Q: The target is a bacterial KTSC domain-containing protein: MQRYQSSNTNTGIIAYDILPDGISIKFRDGSVYLYTTESTGKEHLNKMEKLARKGEGLTTYINQHVRENYAEKLH

The starting binder is a nanobody: DVQLQASGGGSVQAGGSLRLSCVASQNVSLFALLGWYRQVPGSQRERVALIVGDNTYYAGSVEGRFTISRDNAKNSIYLQMNNLKPEDSAVYYCRALRRRPYWGQGTQVTVSS

Structure prediction before any mutation:
């Protein structure tokens, strides 16, 4: 996974991985979730990929728009 | 459409080993998630082992005993199961996920004490 590089010290996300039609996200508590086009929607997924690469706003975006729309809890 | 064919199940004594195979009709690199799940009659399917990107994830009950692997050239995933226990007895299903989940037919694993 790639490290989530955020200037916000209060971020809940530490790593992510960009996948075919999906993104997996590792949270500070060690949990890992998979989000996909089917579970999350293409528009939200595209935004999440952009925010992950930017290192800003991803945790807030997930909490506001896609919190429970993951495809699988991996860990 | 994607077809998955699982094989390699059978009966073994506790402590034994089995290797499950799953062949996909498409390149396995196309999927966000590849994995093995198992089900005992009367229960929901439970996660056993997953490949997501370059990472693997295991259920705690099988960690250290089971190993998932992928062979892109053969469009296959495998589950090496070592030190099998009676609690591992189940029907095992392979799964591939991209836009929707695809499931293989199950393969029975029976572990006797």
């Amino acid at each position: 996974m790639q490290r989530y590089q955020s200037s916000n010290t209060n971020t809940g996300i530490i790593a992510y991985d960009i996948l075919p039609d999906g993104i997996s996200i590792k949270f500070r508590d060690g949990s890992v979730y998979l989000y996909t086009t089917e579970s999350t929607g293409k528009e939200h997924l595209n935004k999440m990929e952009k925010l992950a690469r930017k290192g800003e706003g991803l945790t807030t975006y997930i909490n506001q728009h896609v919190r429970e729309n993951y495809a699988e809890k991996l860990h | 459409d994607v077809q998955l064919q699982a094989s390699g199940g059978g009966s073994v004594q506790a402590g034994g080993s089995l290797r499950l195979s799953c062949v996909a009709s498409q390149n396995v690199s196309l999927f966000a998630l590849l994995g093995w799940y198992r089900q005992v009659p009367g229960s929901q399917r439970e996660r056993v082992a997953l490949i997501v990107g370059d990472n693997t994830y295991y259920a705690g009950s099988v960690e250290g005993r089971f190993t998932i692997s992928r062979d892109n050239a053969k469009n296959s995933i495998y589950l090496q199961m070592n030190n099998l226990k009676p609690e591992d007895s189940a029907v095992y299903y392979c799964r591939a996920l991209r836009r929707r989940p695809y499931w293989g037919q199950g393969t029975q694993v029976t572990v006797s004490s």

How does it sit?

A: It lies mainly against the target's strands. Numbering each chain sequentially, binder Ala32, Leu33, Val52 and Tyr57 cover a hydrophobic patch of target Leu19, Val32, Leu34 and Leu74. Binder Tyr37 and Arg95 engage target Glu72, binder Arg47 hydrogen-bonds to the backbone of target Leu74, and CDR3's Arg98 and Arg99 pair with target Asp21. All structures and binding effects here are computed, not measured.

Q: The first step is Leu33Gly, in CDR1, where leucine rests against target Leu34 and Glu72. Would this variant be preferred over the start?

A: No, the start is predicted to bind better and remains the template, our best design so far. Glycine makes no lasting contact, probably leaving that surface uncovered.

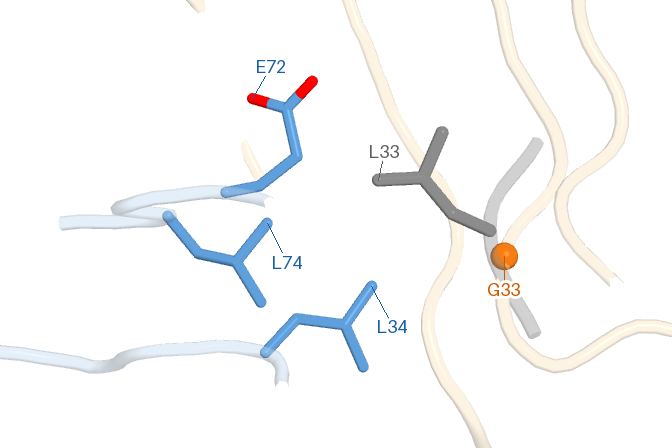
Leu33Gly near target Leu34, Glu72 and Leu74, with the old side chain gray, the new orange and the target blue. Only one of the repeated predictions is pictured each time, with dashes for its possible hydrogen bonds; the description keeps to bonds found in a majority of the models.

Q: CDR2's Val52 touches target Leu19 and Leu74. Is binding lower or higher after Val52Leu?

A: Much lower, by prediction. Leucine keeps target Leu19 but trades Leu74 for Ser24 and Leu34, suggesting that the longer side chain fits the patch poorly.

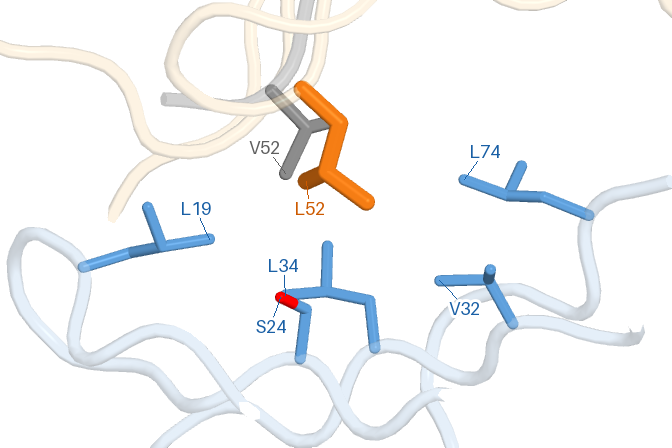
Val52Leu among target Leu19, Ser24, Leu34 and Leu74.

Q: Binder Ala32 touches target Leu19, and Arg99 pairs with target Asp21. Does Ala32Pro/Arg99Gly retain, exceed or fall short of the template's binding?

A: It is predicted to fall short. Proline adds contact with target Leu34, while glycine loses the salt bridge and only grazes target Glu38. Neither mutation can be blamed alone.

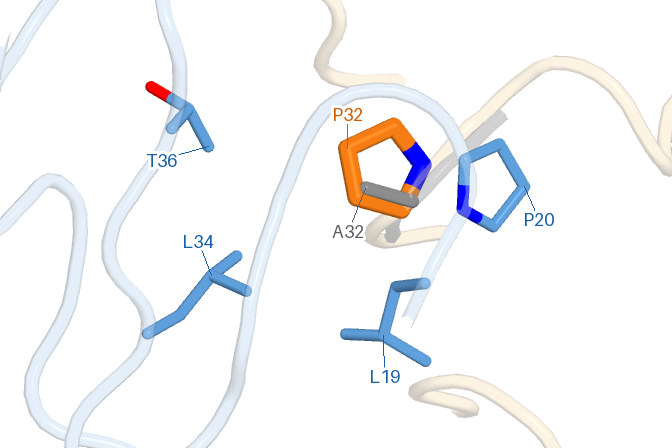
Ala32Pro beside target Leu19 and Leu34.

Q: Ala32Tyr/Arg98Tyr replaces that alanine and the other arginine pairing with target Asp21. Is it a downgrade?

A: Yes, a predicted downgrade. Tyr32 reaches target Leu19, Pro20 and Asp21, but Tyr98 finds no stable partner. Binder Leu33 and Val52 each lose some packing, perhaps displaced by the ring at 32.

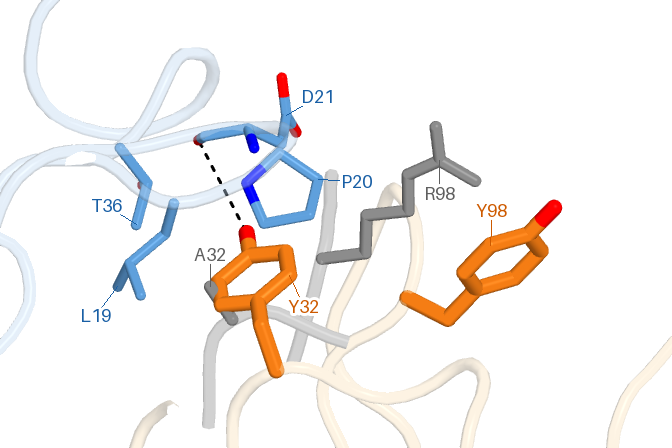
Ala32Tyr/Arg98Tyr near target Leu19, Pro20 and Asp21.

Q: CDR3's Leu97 skims target Leu34, Thr36, Glu38 and Ala71, while Arg99 holds target Asp21. After Leu97Pro/Arg99Tyr, how well does the nanobody bind?

A: Far less well, the predictions say. Pro97 loses contact, Tyr99 settles on target Glu38, and CDR2's packing thins. Proline may distort the loop, though its effect isn't isolated.

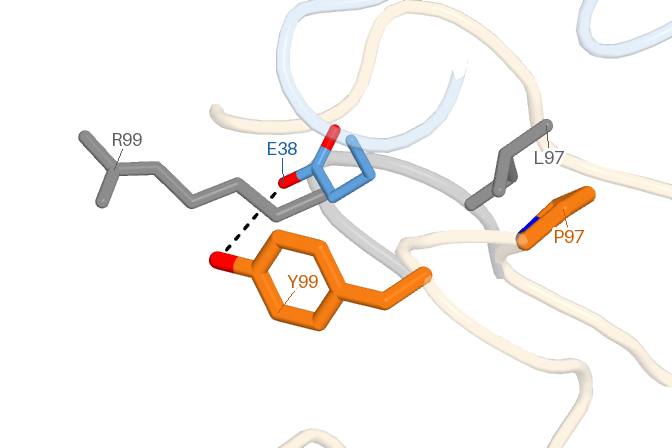
Leu97Pro/Arg99Tyr near target Glu38, with the old binder overlaid on the new pose.

Q: Would Arg99Lys, at the same salt bridge, be preferred over the template?

A: No, neither is predicted to bind better, so the template stays. Lysine touches target Asp21 without the bridge, suggesting that this pairing adds little.

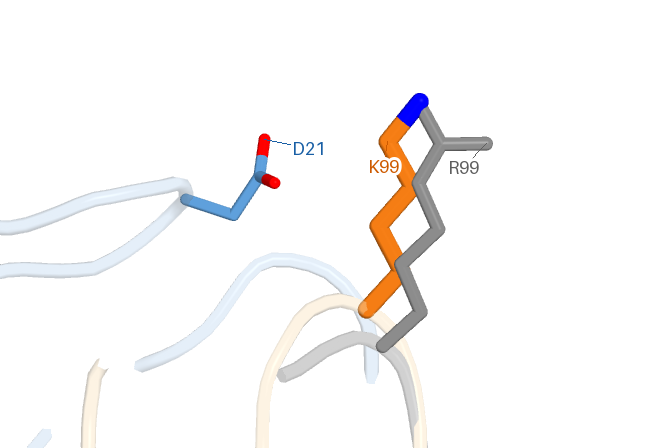
Arg99Lys beside target Asp21.

Q: Binder Ala32 sits on target Leu19, and CDR3's Pro101 grazes target Glu38. Is binding lower or higher after Ala32Pro/Pro101Asn?

A: Predicted binding is higher, and this becomes the template. Pro32 keeps target Leu19, while Asn101 has no regular partner. Binder Arg47 gains a salt bridge to target Glu72 as Arg99 loses its own to target Asp21. Altered loop flexibility may reseat the binder.

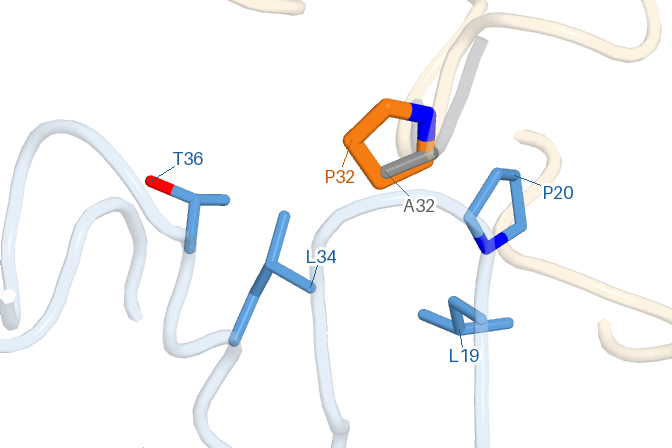
Ala32Pro near target Leu19, Pro20 and Leu34.

Q: CDR1's Phe31 brushes target Pro20, and Leu97 brushes target Leu34 and Ala71. Does Phe31Ile/Leu97Val retain, exceed or fall short of the template's binding?

A: It is predicted to fall far short. Ile31 makes no lasting contact, Val97 grazes target Thr36, and binder Arg47 loses its salt bridge. The slight contacts at the mutated sites don't explain so large a drop.

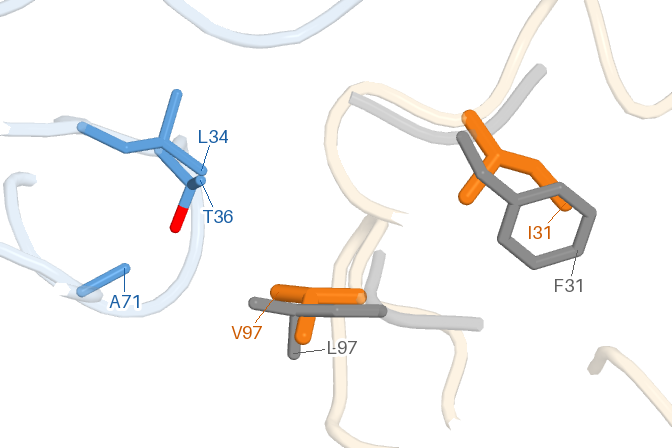
Phe31Ile/Leu97Val with target Leu34, Thr36 and Ala71.

Q: CDR2's Tyr57 lies across target Val32, Leu74 and His75. Should Tyr57Gln be considered a downgrade?

A: Yes, a large one in the predictions. Glutamine keeps only target His75, and binder Tyr37 loses its hydrogen bond to target Glu72. An amide probably cannot replace the ring's broad hydrophobic face.

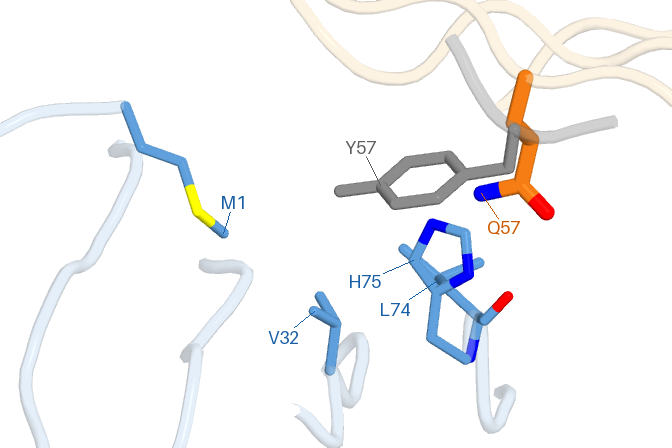
Tyr57Gln near target Val32, Leu74 and His75.

Q: CDR2's Asn55 lightly touches target Met1 and Asp17, as Leu97 does target Leu34 and Ala71. How is binding after Asn55Leu/Leu97Asn?

A: It is expected to be about the same, so neither mutation is kept. Leu55 finds no partner, while Asn97 hydrogen-bonds to target Thr36 and Glu38. Reduced packing by binder Leu33 and Tyr57 may cancel that gain.

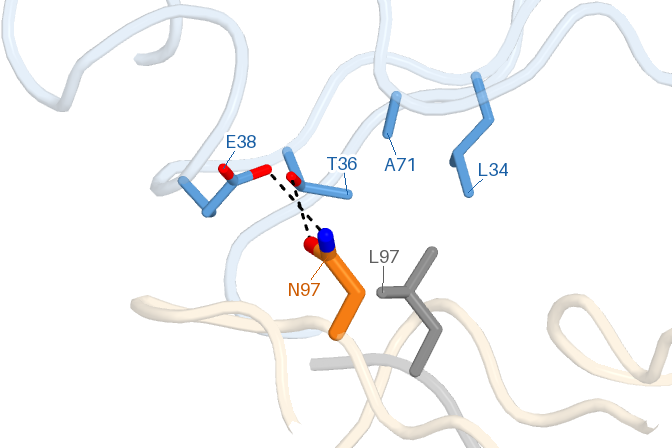
Leu97Asn beside target Thr36 and Glu38.

Q: CDR1's Ser29 just reaches target Pro20, and CDR2's Leu50 just reaches target Leu74. Would Ser29Arg/Leu50His be preferred?

A: No, predicted binding is comparable and the template stands. Arg29 stays peripheral. His50 rests on target Glu72 and Leu74, but binder Arg47 loses its salt bridge, possibly an even trade.

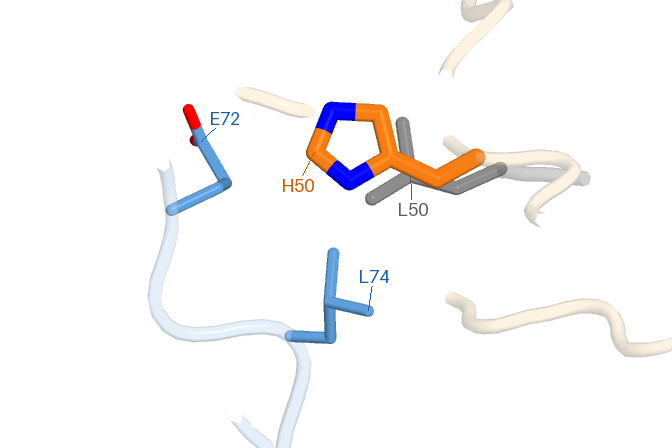
Leu50His beside target Glu72 and Leu74.

Q: Binder Arg99 now only grazes target Glu38. Is binding lower or higher after Arg99His?

A: Neither; it is modelled as essentially the same, and the template stays. Histidine grazes the same residue, so neither side chain seems to contribute much.

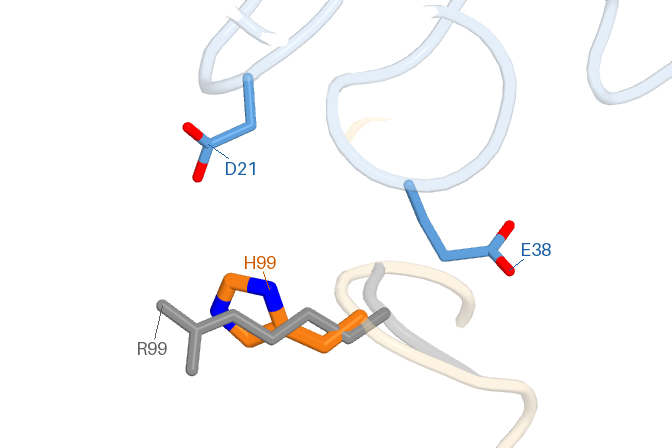
Arg99His near target Asp21 and Glu38.

Q: CDR2's Gly53 skims target Asp17 and Leu19. Does Gly53Ser retain, exceed or fall short of the template's binding?

A: It falls far short in the predictions. Serine hydrogen-bonds to target Asp17, but binder Arg47 loses target Glu72 and its backbone bonds to target Lys73 and Leu74. Even a small side chain here may shift the binder.

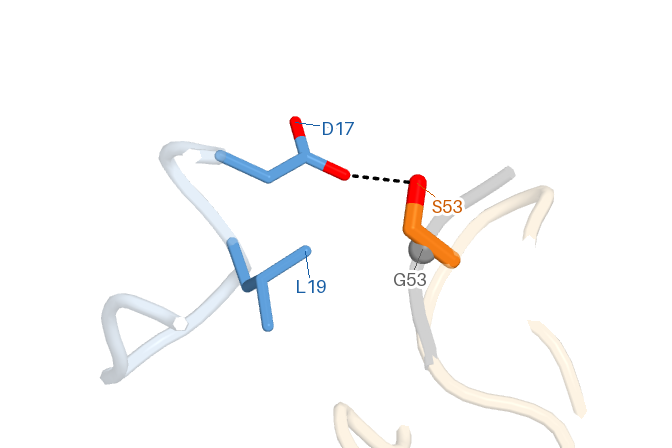
Gly53Ser beside target Asp17 and Leu19.

Q: Is Tyr57Asn, replacing the ring over target Val32, Leu74 and His75, a downgrade?

A: Yes, a steep predicted downgrade. Asparagine hydrogen-bonds to target His75 and the Leu74 backbone, which apparently cannot repay the lost hydrophobic packing.

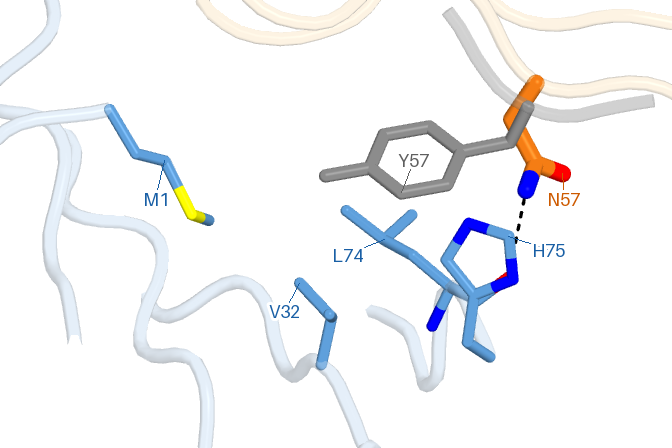
Tyr57Asn near target Val32, Leu74 and His75.

Q: Binder Pro32 touches target Leu19, and Val52 touches target Leu74. After Pro32Tyr/Val52Ile, how well does it bind?

A: Much less well, by prediction. Tyr32 spreads over target Leu19, Pro20 and Asp21, and Ile52 touches target Leu19 and Leu74. However, binder Leu33 loses its packing and Arg47 its salt bridge, so the combined bulk may crowd the interface.

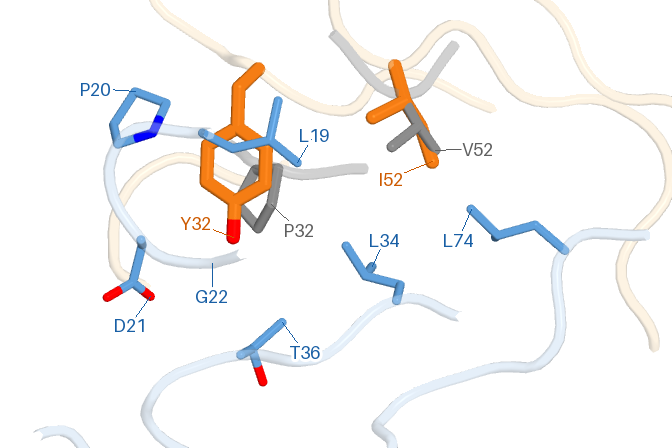
Pro32Tyr/Val52Ile with target Leu19, Pro20, Asp21 and Leu74.

Q: Would Arg99Gly, removing the side chain that grazes target Glu38, be preferred over the template?

A: Yes, it is predicted to bind better and becomes the template. Glycine only brushes target Asp21 and Glu38, but binder Val52 regains target Leu19. A smaller, more flexible residue may let the binder settle.

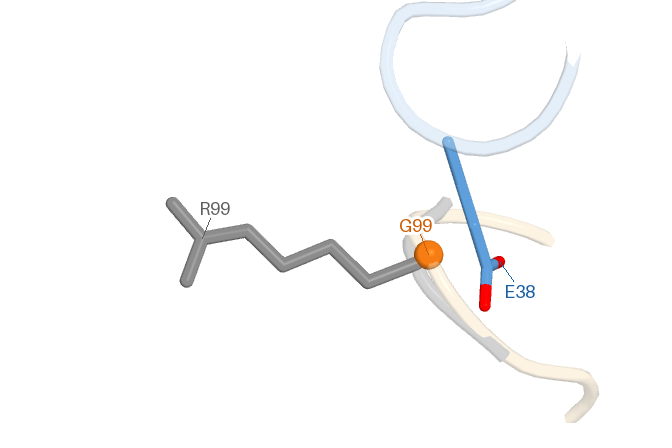
Arg99Gly near target Glu38.

Q: Binder Tyr57 still covers target Val32, Leu74 and His75. Is binding lower or higher after Tyr57Ser?

A: Predicted binding is far lower. Serine holds none of them, probably being too short, and binder Tyr37 loses its bond to target Glu72.

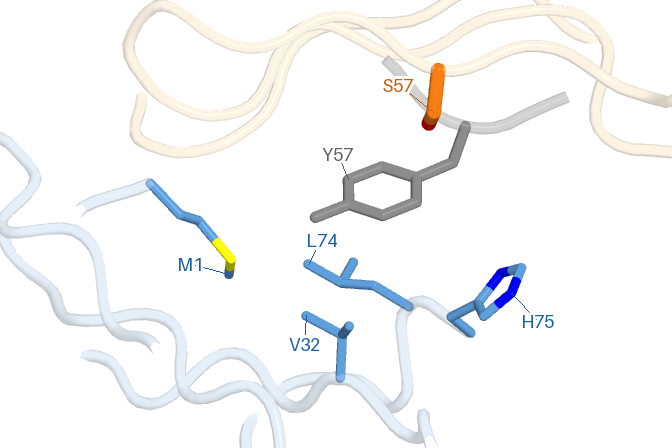
Tyr57Ser near target Val32, Leu74 and His75.

Q: Which design comes out best?

A: Ala32Pro/Arg99Gly/Pro101Asn, with a confidently modelled interface and better predicted binding than the start: DVQLQASGGGSVQAGGSLRLSCVASQNVSLFPLLGWYRQVPGSQRERVALIVGDNTYYAGSVEGRFTISRDNAKNSIYLQMNNLKPEDSAVYYCRALRGRNYWGQGTQVTVSS

Ala32Pro/Arg99Gly alone fares worse than the start, so Pro101Asn matters in this combination, although its own contacts don't explain why.

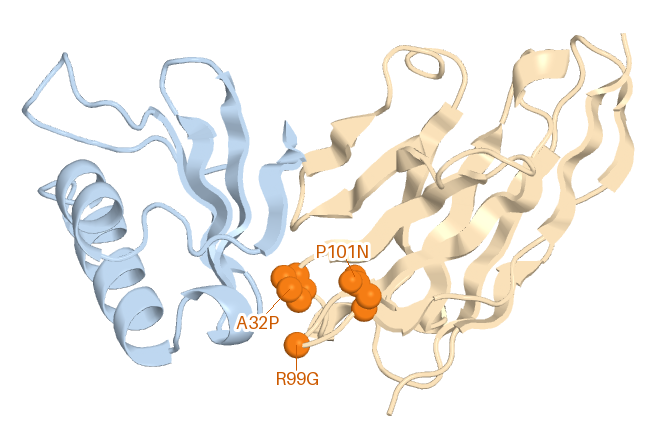
The final complex, target pale blue and binder pale orange, with Ala32Pro/Arg99Gly/Pro101Asn as orange spheres.

Q: What does this target want from a binder?

A: The predictions favor closely fitted hydrophobic cover of target Leu19, Val32, Leu34 and Leu74. In the binder, that means a compact residue at 32, leucine at 33, valine at 52 and tyrosine's ring at 57. They also favor binder Tyr37, Arg47 and Arg95 around target Glu72, with Arg47 holding the neighboring target backbone. Glycine suits binder position 53, and also 99 alongside Pro32 and Asn101, leaving Arg98 to touch target Asp21.

They disfavor smaller polar residues at 57, extra bulk at 52 or 53, and the combinations with tyrosine at 32 or with proline or valine at 97. New hydrogen bonds bring no predicted gain here when the central contacts loosen.